# Designing a nanobody against RcsF from Shewanella

The target is RcsF, the Rcs stress response system protein from Shewanella: MKVAFPVVSLSLLLLSGCSNYTFHSNLDKDEINNYFKPSQVTLYENRMPDAPYTALGMIEGTDCQIDENASPASVANARTDARRKAADKNANGIIMQKCAAIPEPAEGCFTRTLCIGQAIKVSGQ

The binder is a nanobody, and the starting design, the first baseline, reads: QVQLVESGGGSVQAGGSLRLSCAASGNTAFLLSMGWFRQAPGKEREGVAALQTFDGNTYYADSVKGRFTVSLDNAKNTVYLQMNSLKPEDTALYYCAARHSMDPKTMLNPDAYAYWGQGTQVTVSA

Folding the sequences together gives this model.
Amino acid sequence: MKVAFPVVSLSLLLLSGCSNYTFHSNLDKDEINNYFKPSQVTLYENRMPDAPYTALGMIEGTDCQIDENASPASVANARTDARRKAADKNANGIIMQKCAAIPEPAEGCFTRTLCIGQAIKVSGQ
Amino acid sequence: QVQLVESGGGSVQAGGSLRLSCAASGNTAFLLSMGWFRQAPGKEREGVAALQTFDGNTYYADSVKGRFTVSLDNAKNTVYLQMNSLKPEDTALYYCAARHSMDPKTMLNPDAYAYWGQGTQVTVSA
């Protein structure tokens, strides 16, 4: 699969001084690369899908700082983990309900973040 | 921090019923599993019944299926264990537990739980 959209958007923003908007193309559907399945899971934060969908169950993504000298847990990593878990269920979307850092974490983490949401399959995608 | 406080234990004759309560307080918004565990003298702690707080899915040890019911009152952050048709082998110290995971494979595994109450004794006489 060829995923050029994010790179082109970044390059155009850095070069132009005026925002150029790069958008996603659907032309290469048959080239979807299984190595990047989590990136194909759309996050619906404060929005609902525009098309009918099937609920596939609740999922949680998490990040845990195991070593005290490692980087702190981040919401971005918890979102990435949620996408991976949704992709494992053959979802193409998540209706995100909440992401947060866990105050006073447990389970061997110095810091921990969680995201919870509904894994879904949106029609026609 | 999360605090769990059990109540409702006591003594009852075989065939009787008890209802245990566990009130959760503190930062409860991300408790994704809550449940009941028990430990009889000389035995290891074992899972009894647990639920996933967002989906309401419930999980039971085979020894209690059909007799025990776990339920949650989200408004009170309180999980209940209704114990019917009690047997002497149900005698144990019962613990409430909670965690930030909802992994179905470990719902009844005590090692997967982060927060624990002090326990409430249930005694069932023949």
């Amino acid at each position: 699969m060829k995923v050029a959209f994010p790179v082109v958007s970044l390059s155009l923003l850095l070069l132009s001084g005026c925002s150029n908007y790069t958008f996603h193309s659907n032309l290469d559907k048959d080239e979807i690369n299984n190595y990047f399945k989590p990136s194909q899971v759309t996050l619906y934060e404060n929005r609902m899908p525009d098309a009918p969908y099937t609920a596939l169950g609740m999922i949680e993504g998490t990040d845990c700082q195991i070593d005290e000298n490692a980087s702190p847990a981040s919401v971005a990593n918890a979102r990435t983990d949620a996408r991976r878990k949704a992709a494992d269920k053959n979802a193409n979307g998540i209706i995100m309900q909440k992401c947060a850092a866990i105050p006073e974490p447990a389970e061997g983490c110095f810091t921990r973040t969680l995201c919870i949401g509904q894994a879904i399959k949106v029609s026609g995608q | 921090q999360v605090q769990l406080v059990e109540s409702g234990g006591g003594s009852v004759q075989a065939g009787g019923s008890l209802r245990l309560s566990c009130a959760a307080s503190g930062n409860t918004a991300f408790l994704l599993s809550m449940g009941w565990f028990r430990q009889a003298p000389g035995k290891e702690r074992e899972g009894v019944a647990a639920l996933q707080t967002f989906d309401g899915n419930t999980y039971y040890a085979d020894s209690v299926k059909g007799r025990f019911t776990v339920s949650l009152d989200n408004a009170k952050n309180t999980v209940y264990l209704q114990m019917n048709s009690l047997k002497p082998e149900d005698t144990a110290l019962y613990y409430c537990a909670a965690r930030h995971s909802m992994d179905p494979k470990t719902m009844l595994n005590p090692d997967a739980y982060a927060y624990w109450g002090q326990g409430t004794q249930v005694t069932v006489s023949a």

Nothing here is measured in a laboratory: the structures are computed, and each effect is called from how well a structure prediction model rates the interface. Residues are numbered sequentially along each chain.

1. The first trial makes two edits to the nanobody, F30→V in CDR1 and M102→L in CDR3. Together they are predicted to be helpful. The starting design gives no pose we can trust, so there are no earlier contacts to compare. With the edits, the binder's V30 sits against the target's A100, I102 and L114, while L102 rests on the target's E60 and its backbone hydrogen-bonds to that same residue. A plausible reason is that a small apolar side chain at 30 suits a largely apolar patch, though the trial can't say which edit matters more. Both are carried forward in the new baseline.

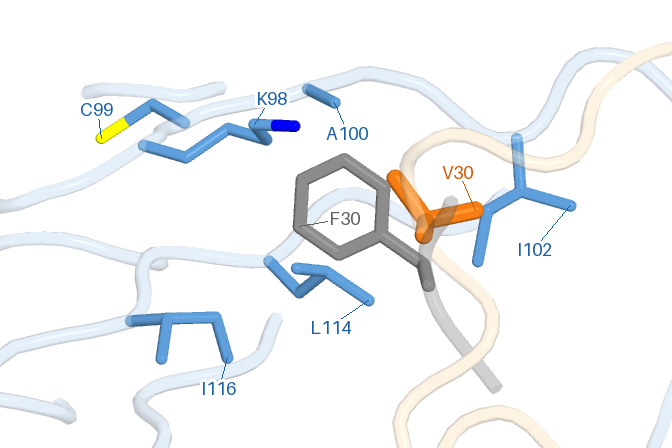
F30→V on the binder, with the old side chain in gray, the new one in orange and target residues including A100, I102 and L114 in blue. Only one of the repeated predictions is pictured each time, with dashes for its possible hydrogen bonds; some don't hold up in repeat predictions, and the text doesn't count them.

2. The next trial stays in CDR3 with H100→V and Y115→E. This pair is predicted to be strongly harmful. In the baseline, H100 lies against the target's I102 and E107 and its backbone hydrogen-bonds to E107, while Y115 hydrogen-bonds to the target's E104. After the edits, the model no longer settles on a reliable pose, so neither new side chain has contacts we can read. One likely contributor is charge: E115 puts a negative group where the baseline meets the negative E104. The share due to V100 stays open, and the baseline is unchanged.

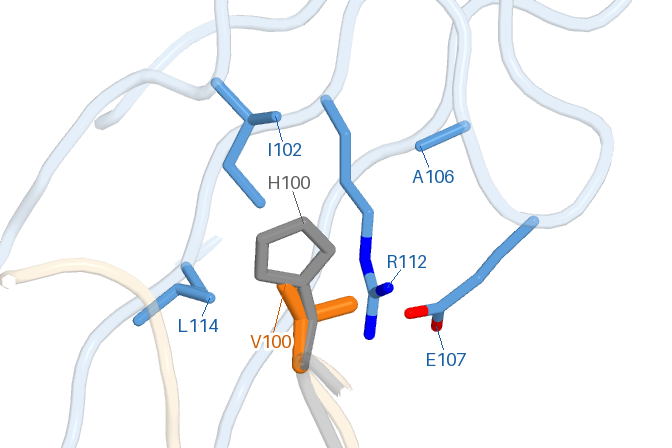
H100→V laid onto the earlier design's pose, with target residues including I102 and E107.

3. Now H100→Y is tried alongside L102→K, both in CDR3. The combination is expected to hurt, and by a large margin. The baseline's H100 touches I102 and E107 on the target, and L102 sits on E60, with a backbone hydrogen bond there too. Neither replacement leaves a dependable pose. The lysine is a useful surprise, because its positive charge might be expected to suit the negative E60. Opposite charge alone evidently doesn't secure this spot, and the contacts don't explain why. We keep the baseline as it was.

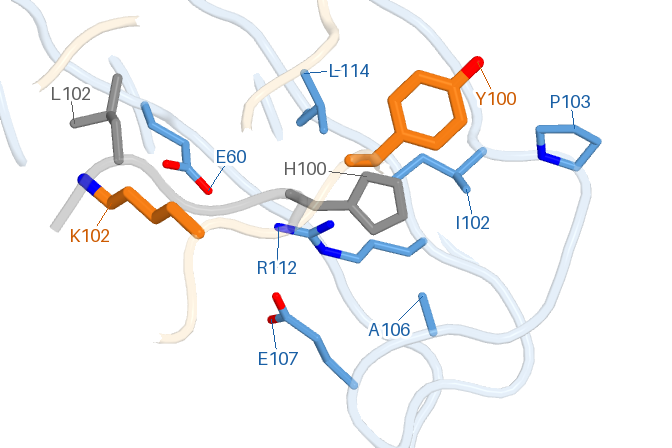
H100→Y and L102→K, with target residues including E60, I102 and E107.

4. Three edits come next: V30→W in CDR1, with Y113→H and A114→G in CDR3. As a set they are predicted to be harmful, though less severely than the previous two pairs. V30 had been resting on the target's A100, I102 and L114, and A114 on E107, while Y113 had no steady partner. All of that becomes unreadable, since the new pose is not trustworthy. Tryptophan is much larger than valine and may need the interface to adjust around it, but nothing here separates its effect from the other two. The edits are dropped.

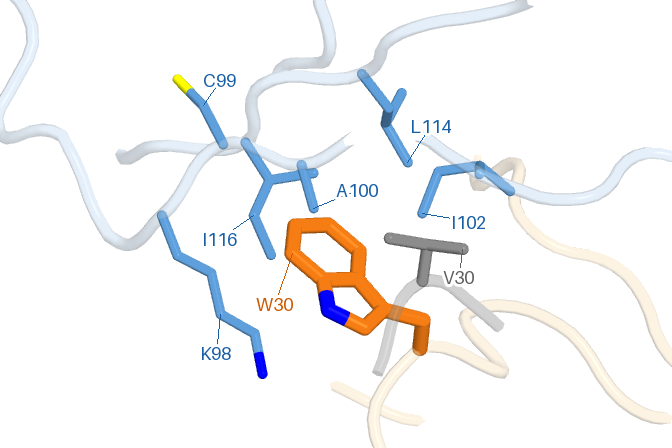
V30→W, with target residues including A100, I102 and L114.

5. This trial repeats V30→W and A114→G, but pairs them with L102→F instead of the edit at 113. The set is predicted to be helpful, and the gain is large. W30 now covers K98, C99, A100, I102 and L114 of the target, a wider area than V30 reached. F102 spreads over M58, I59, E60 and I116 and keeps its backbone hydrogen bond to E60, while G114 makes a backbone hydrogen bond to E104. The whole pose shifts: H100 trades its contacts with E107 for backbone hydrogen bonds to E104 and R112, and Y115 moves from E104 to P105. Broad aromatic side chains probably suit these mostly apolar strands. Since W30 and G114 also appeared in the previous trial, the difference lies in having F102, in not having H113, or in both. All three edits enter the new baseline.

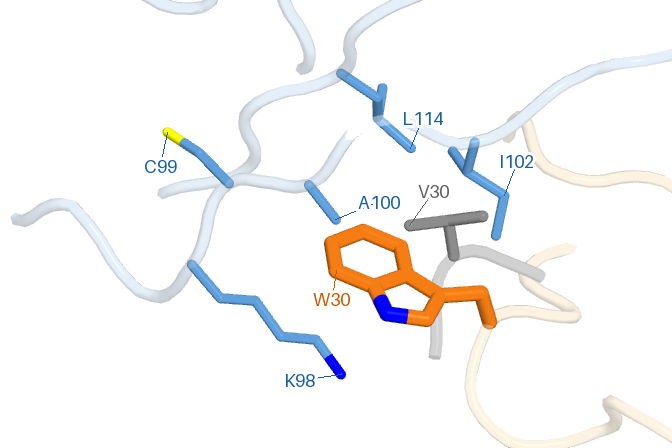
V30→W, with the target's K98, C99, A100, I102 and L114.

6. Here the edits are F54→H in CDR2, with H100→D and Y115→A in CDR3. The trio is predicted to be strongly harmful. Before the change, F54 sits on the target's M58, H100 touches I102 and makes backbone hydrogen bonds to E104 and R112, and Y115 rests on P105. Afterwards no reliable pose remains. Aspartate brings a negative charge close to E104, which plausibly works against binding, while A115 gives up most of an aromatic side chain. The blame can't be divided, and the baseline holds.

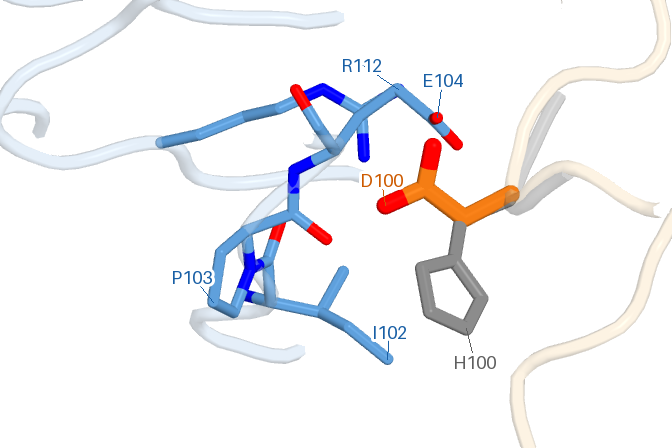
H100→D laid onto the earlier design's pose, with the target's I102, P103, E104 and R112.

7. CDR3 takes three edits this time: S101→R, F102→I and Y113→E. Together they are expected to hurt badly. The baseline's S101 hydrogen-bonds to the target's E60, F102 covers M58, I59, E60 and I116, and Y113 only grazes E104 and A106. With the edits, the model offers no pose worth reading. Isoleucine is still apolar but lacks the phenylalanine's aromatic ring, and E113 adds a negative charge near E104. Either could contribute, and the earlier baseline stays.

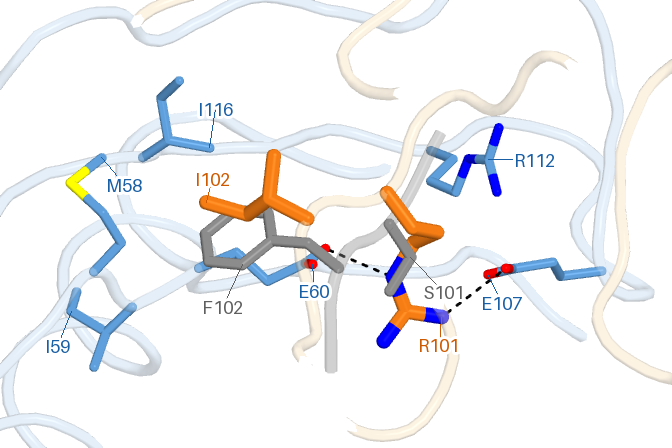
F102→I and S101→R, with target residues including M58, I59, E60 and I116.

8. This pair joins L32→F in CDR1 to S101→G in CDR3. It is predicted to be harmful, again by a wide margin. L32 makes only light contact with L114 and I116 on the target, whereas S101 holds a hydrogen bond to E60. No trustworthy contacts survive for either position. Glycine has no side chain to offer a hydrogen bond, so losing the serine may matter, but the larger ring at 32 could be just as responsible. Neither edit is kept.

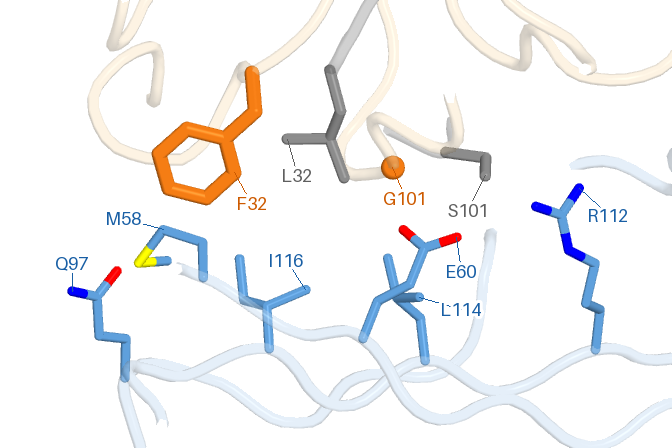
L32→F and S101→G, with target residues including E60, L114 and I116.

9. Three positions that changed earlier are edited again: W30→F, F102→L and G114→R. The result is predicted to be strongly harmful. The baseline has W30 across K98, C99, A100, I102 and L114, F102 over M58, I59, E60 and I116, and G114 bonded through its backbone to E104. None of this can be traced in the new model, which lacks a confident pose. Phenylalanine and leucine are both apolar but smaller than the residues they replace, so reduced coverage is a fair guess. The arginine is a far bulkier change, and its part is unresolved. The baseline remains.

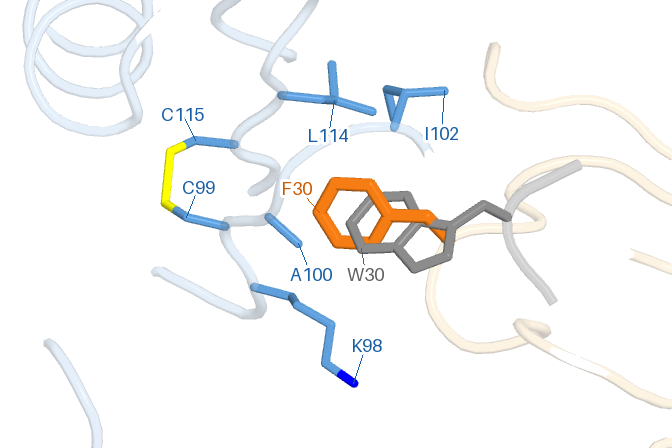
W30→F, with target residues including K98, C99, A100, I102 and L114.

10. One edit per loop follows: L32→V in CDR1, F54→H in CDR2 and A112→G in CDR3. They are predicted to be harmful, and strongly so. F54 has the firmest contact of the three, against the target's M58. L32 lightly touches L114 and I116, and A112 does the same with E104 and A106. After the edits, the pose is no longer dependable. Histidine is more polar than phenylalanine and may suit the apolar M58 less well, but that remains an inference from a mixed set. Nothing is carried forward.

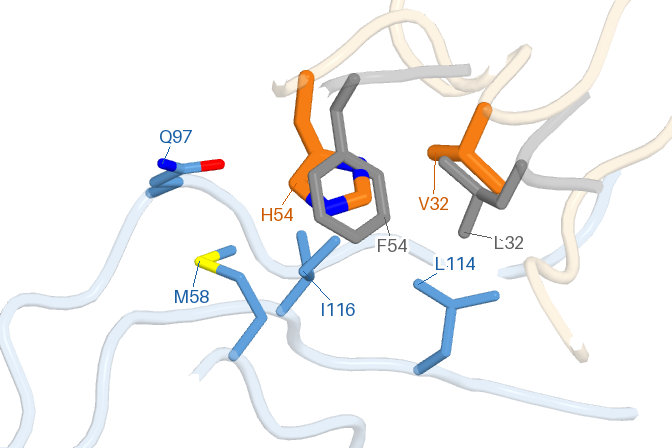
F54→H and L32→V, with the target's M58, Q97, L114 and I116.

11. Back in CDR3, the edits are H100→S, Y113→F and G114→L. This set, too, is expected to hurt by a large margin. H100 had contacted I102 and used its backbone to bond with E104 and R112, G114 had bonded to E104 through its own backbone, and Y113 had only brushed E104 and A106. Those contacts can't be followed into the new model. Serine is much smaller than histidine, which could weaken the contact with I102, while leucine adds bulk where glycine had none. The baseline is untouched.

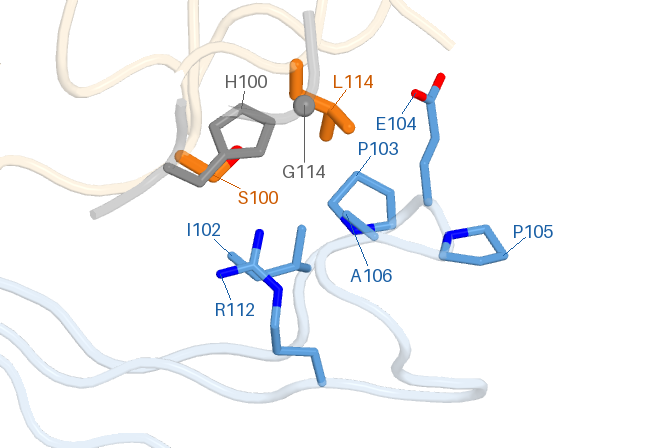
H100→S and G114→L, with target residues including I102, E104 and R112.

12. Two phenylalanines are replaced at once, F54→I in CDR2 and F102→A in CDR3. The pair is predicted to be strongly harmful. F54 rests on the target's M58, and F102 covers M58, I59, E60 and I116. The variant has no reliable pose. Alanine is the more drastic loss of size, so an uncovered apolar patch is a reasonable explanation, though I54 isn't cleared. Both phenylalanines stay in the baseline.

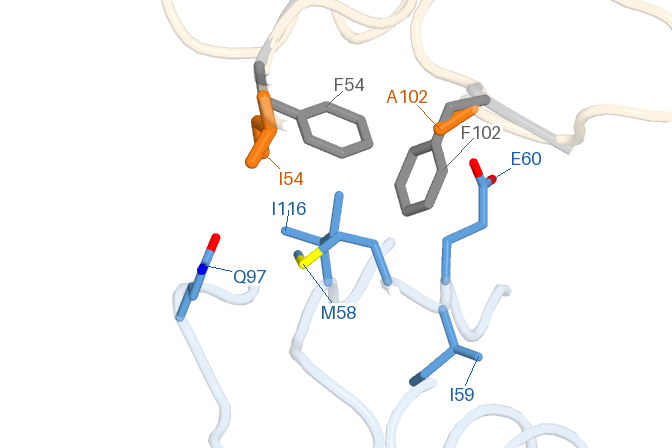
F102→A and F54→I, with target residues including M58, I59, E60 and I116.

13. The CDR3 edits R99→K, S101→R and F102→Y are tried together. They are predicted to be harmful, with a large drop. R99 barely reaches the target's E104, S101 hydrogen-bonds to E60, and F102 covers M58, I59, E60 and I116. The new model gives no firm pose. Tyrosine keeps the ring but adds a polar hydroxyl, which may fit poorly among apolar neighbors, and R101 is much larger than serine. The cause can't be narrowed further, and the baseline stands.

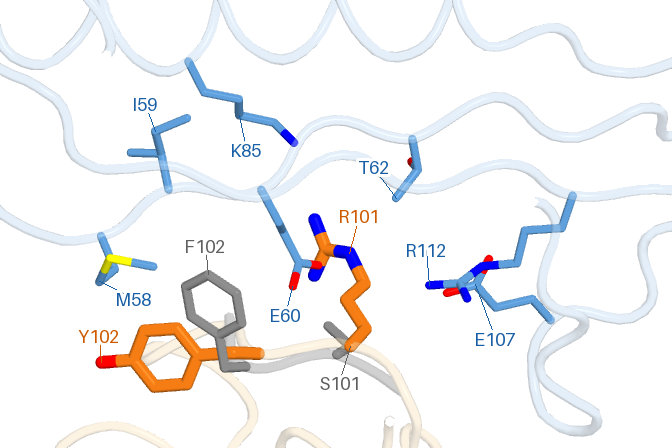
F102→Y and S101→R laid onto the earlier design's pose, with target residues including M58, I59 and E60.

14. F54→L in CDR2 is combined with F102→M and D111→G in CDR3. This set is predicted to be helpful, a plain gain. L54 keeps the contact with the target's M58 and adds I116. M102 still covers M58, I59 and E60 and keeps its backbone hydrogen bond to E60, though it gives up I116. Position 111 brushes A106 both before and after. Elsewhere, L32 now sits on L114 and D55 on M58. Leucine and methionine are both apolar, which fits this patch, but the three edits can't be ranked. All of them join the baseline.

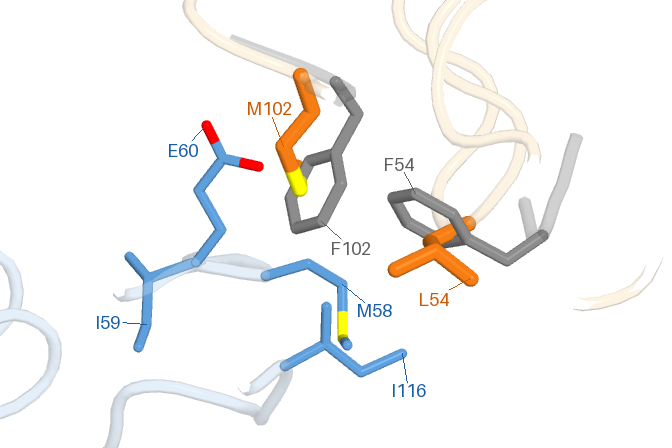
F102→M and F54→L, with the target's M58, I59, E60 and I116.

15. The edits here are D55→N in CDR2 and R99→K in CDR3. The pair is predicted to be harmful, to a plain rather than large degree. N55 only grazes the target's M58, where D55 had made fuller contact, and position 99 has the same faint touch on E104 as before. H100 gains contact with E104, but L32 loses L114, and L54 loses both M58 and I116. Asparagine is close to aspartate in size but lacks its charge. Why so modest a change should disturb its neighbors isn't clear from the contacts, so neither edit is adopted.

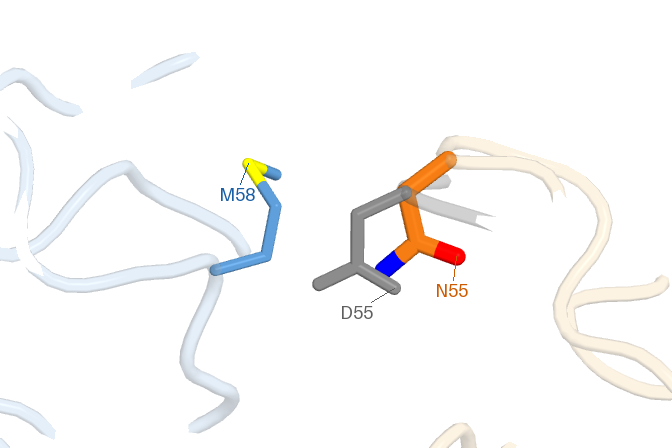
D55→N, with the target's M58.

The overall best is therefore the design from trial 14, expected to be far better than the start: QVQLVESGGGSVQAGGSLRLSCAASGNTAWLLSMGWFRQAPGKEREGVAALQTLDGNTYYADSVKGRFTVSLDNAKNTVYLQMNSLKPEDTALYYCAARHSMDPKTMLNPGAYGYWGQGTQVTVSA

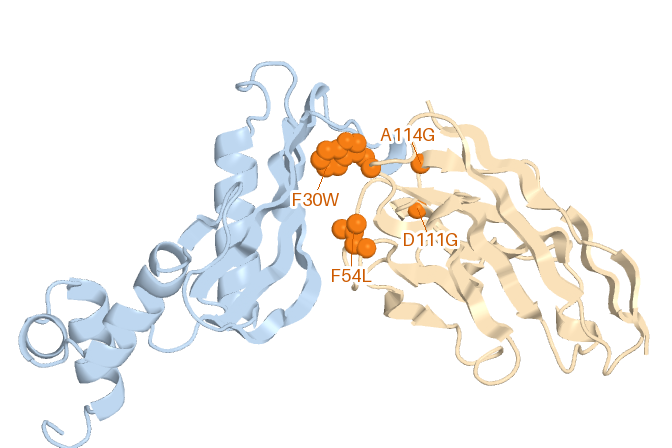
The whole final complex, with the target in pale blue, the binder in pale orange and the side chains that differ from the start as orange spheres.

What does RcsF want from a binder? The predictions favor a broad apolar side chain at position 30, where W30 covers K98 through I102, L114 and I116. Valine served an earlier baseline, but phenylalanine appeared only in a losing set. At 102 they favor a sizeable apolar residue over M58, I59 and E60. Leucine, phenylalanine and methionine each served in a baseline, whereas alanine, isoleucine, tyrosine and lysine came only with losses. Position 54 suits leucine against M58 and I116, and L32 and D55 are best left alone.

In the rest of CDR3, keep H100, since valine, tyrosine, aspartate and serine all arrived in losing sets. Keep S101 for its hydrogen bond to E60, glycine at 114 for its backbone bond to E104, and Y115 against P105. Be wary of new negative charge near E104, and of bulk at 101 or 114. Most of these edits came in groups, so treat each preference as a computed lead to test singly, not a settled rule.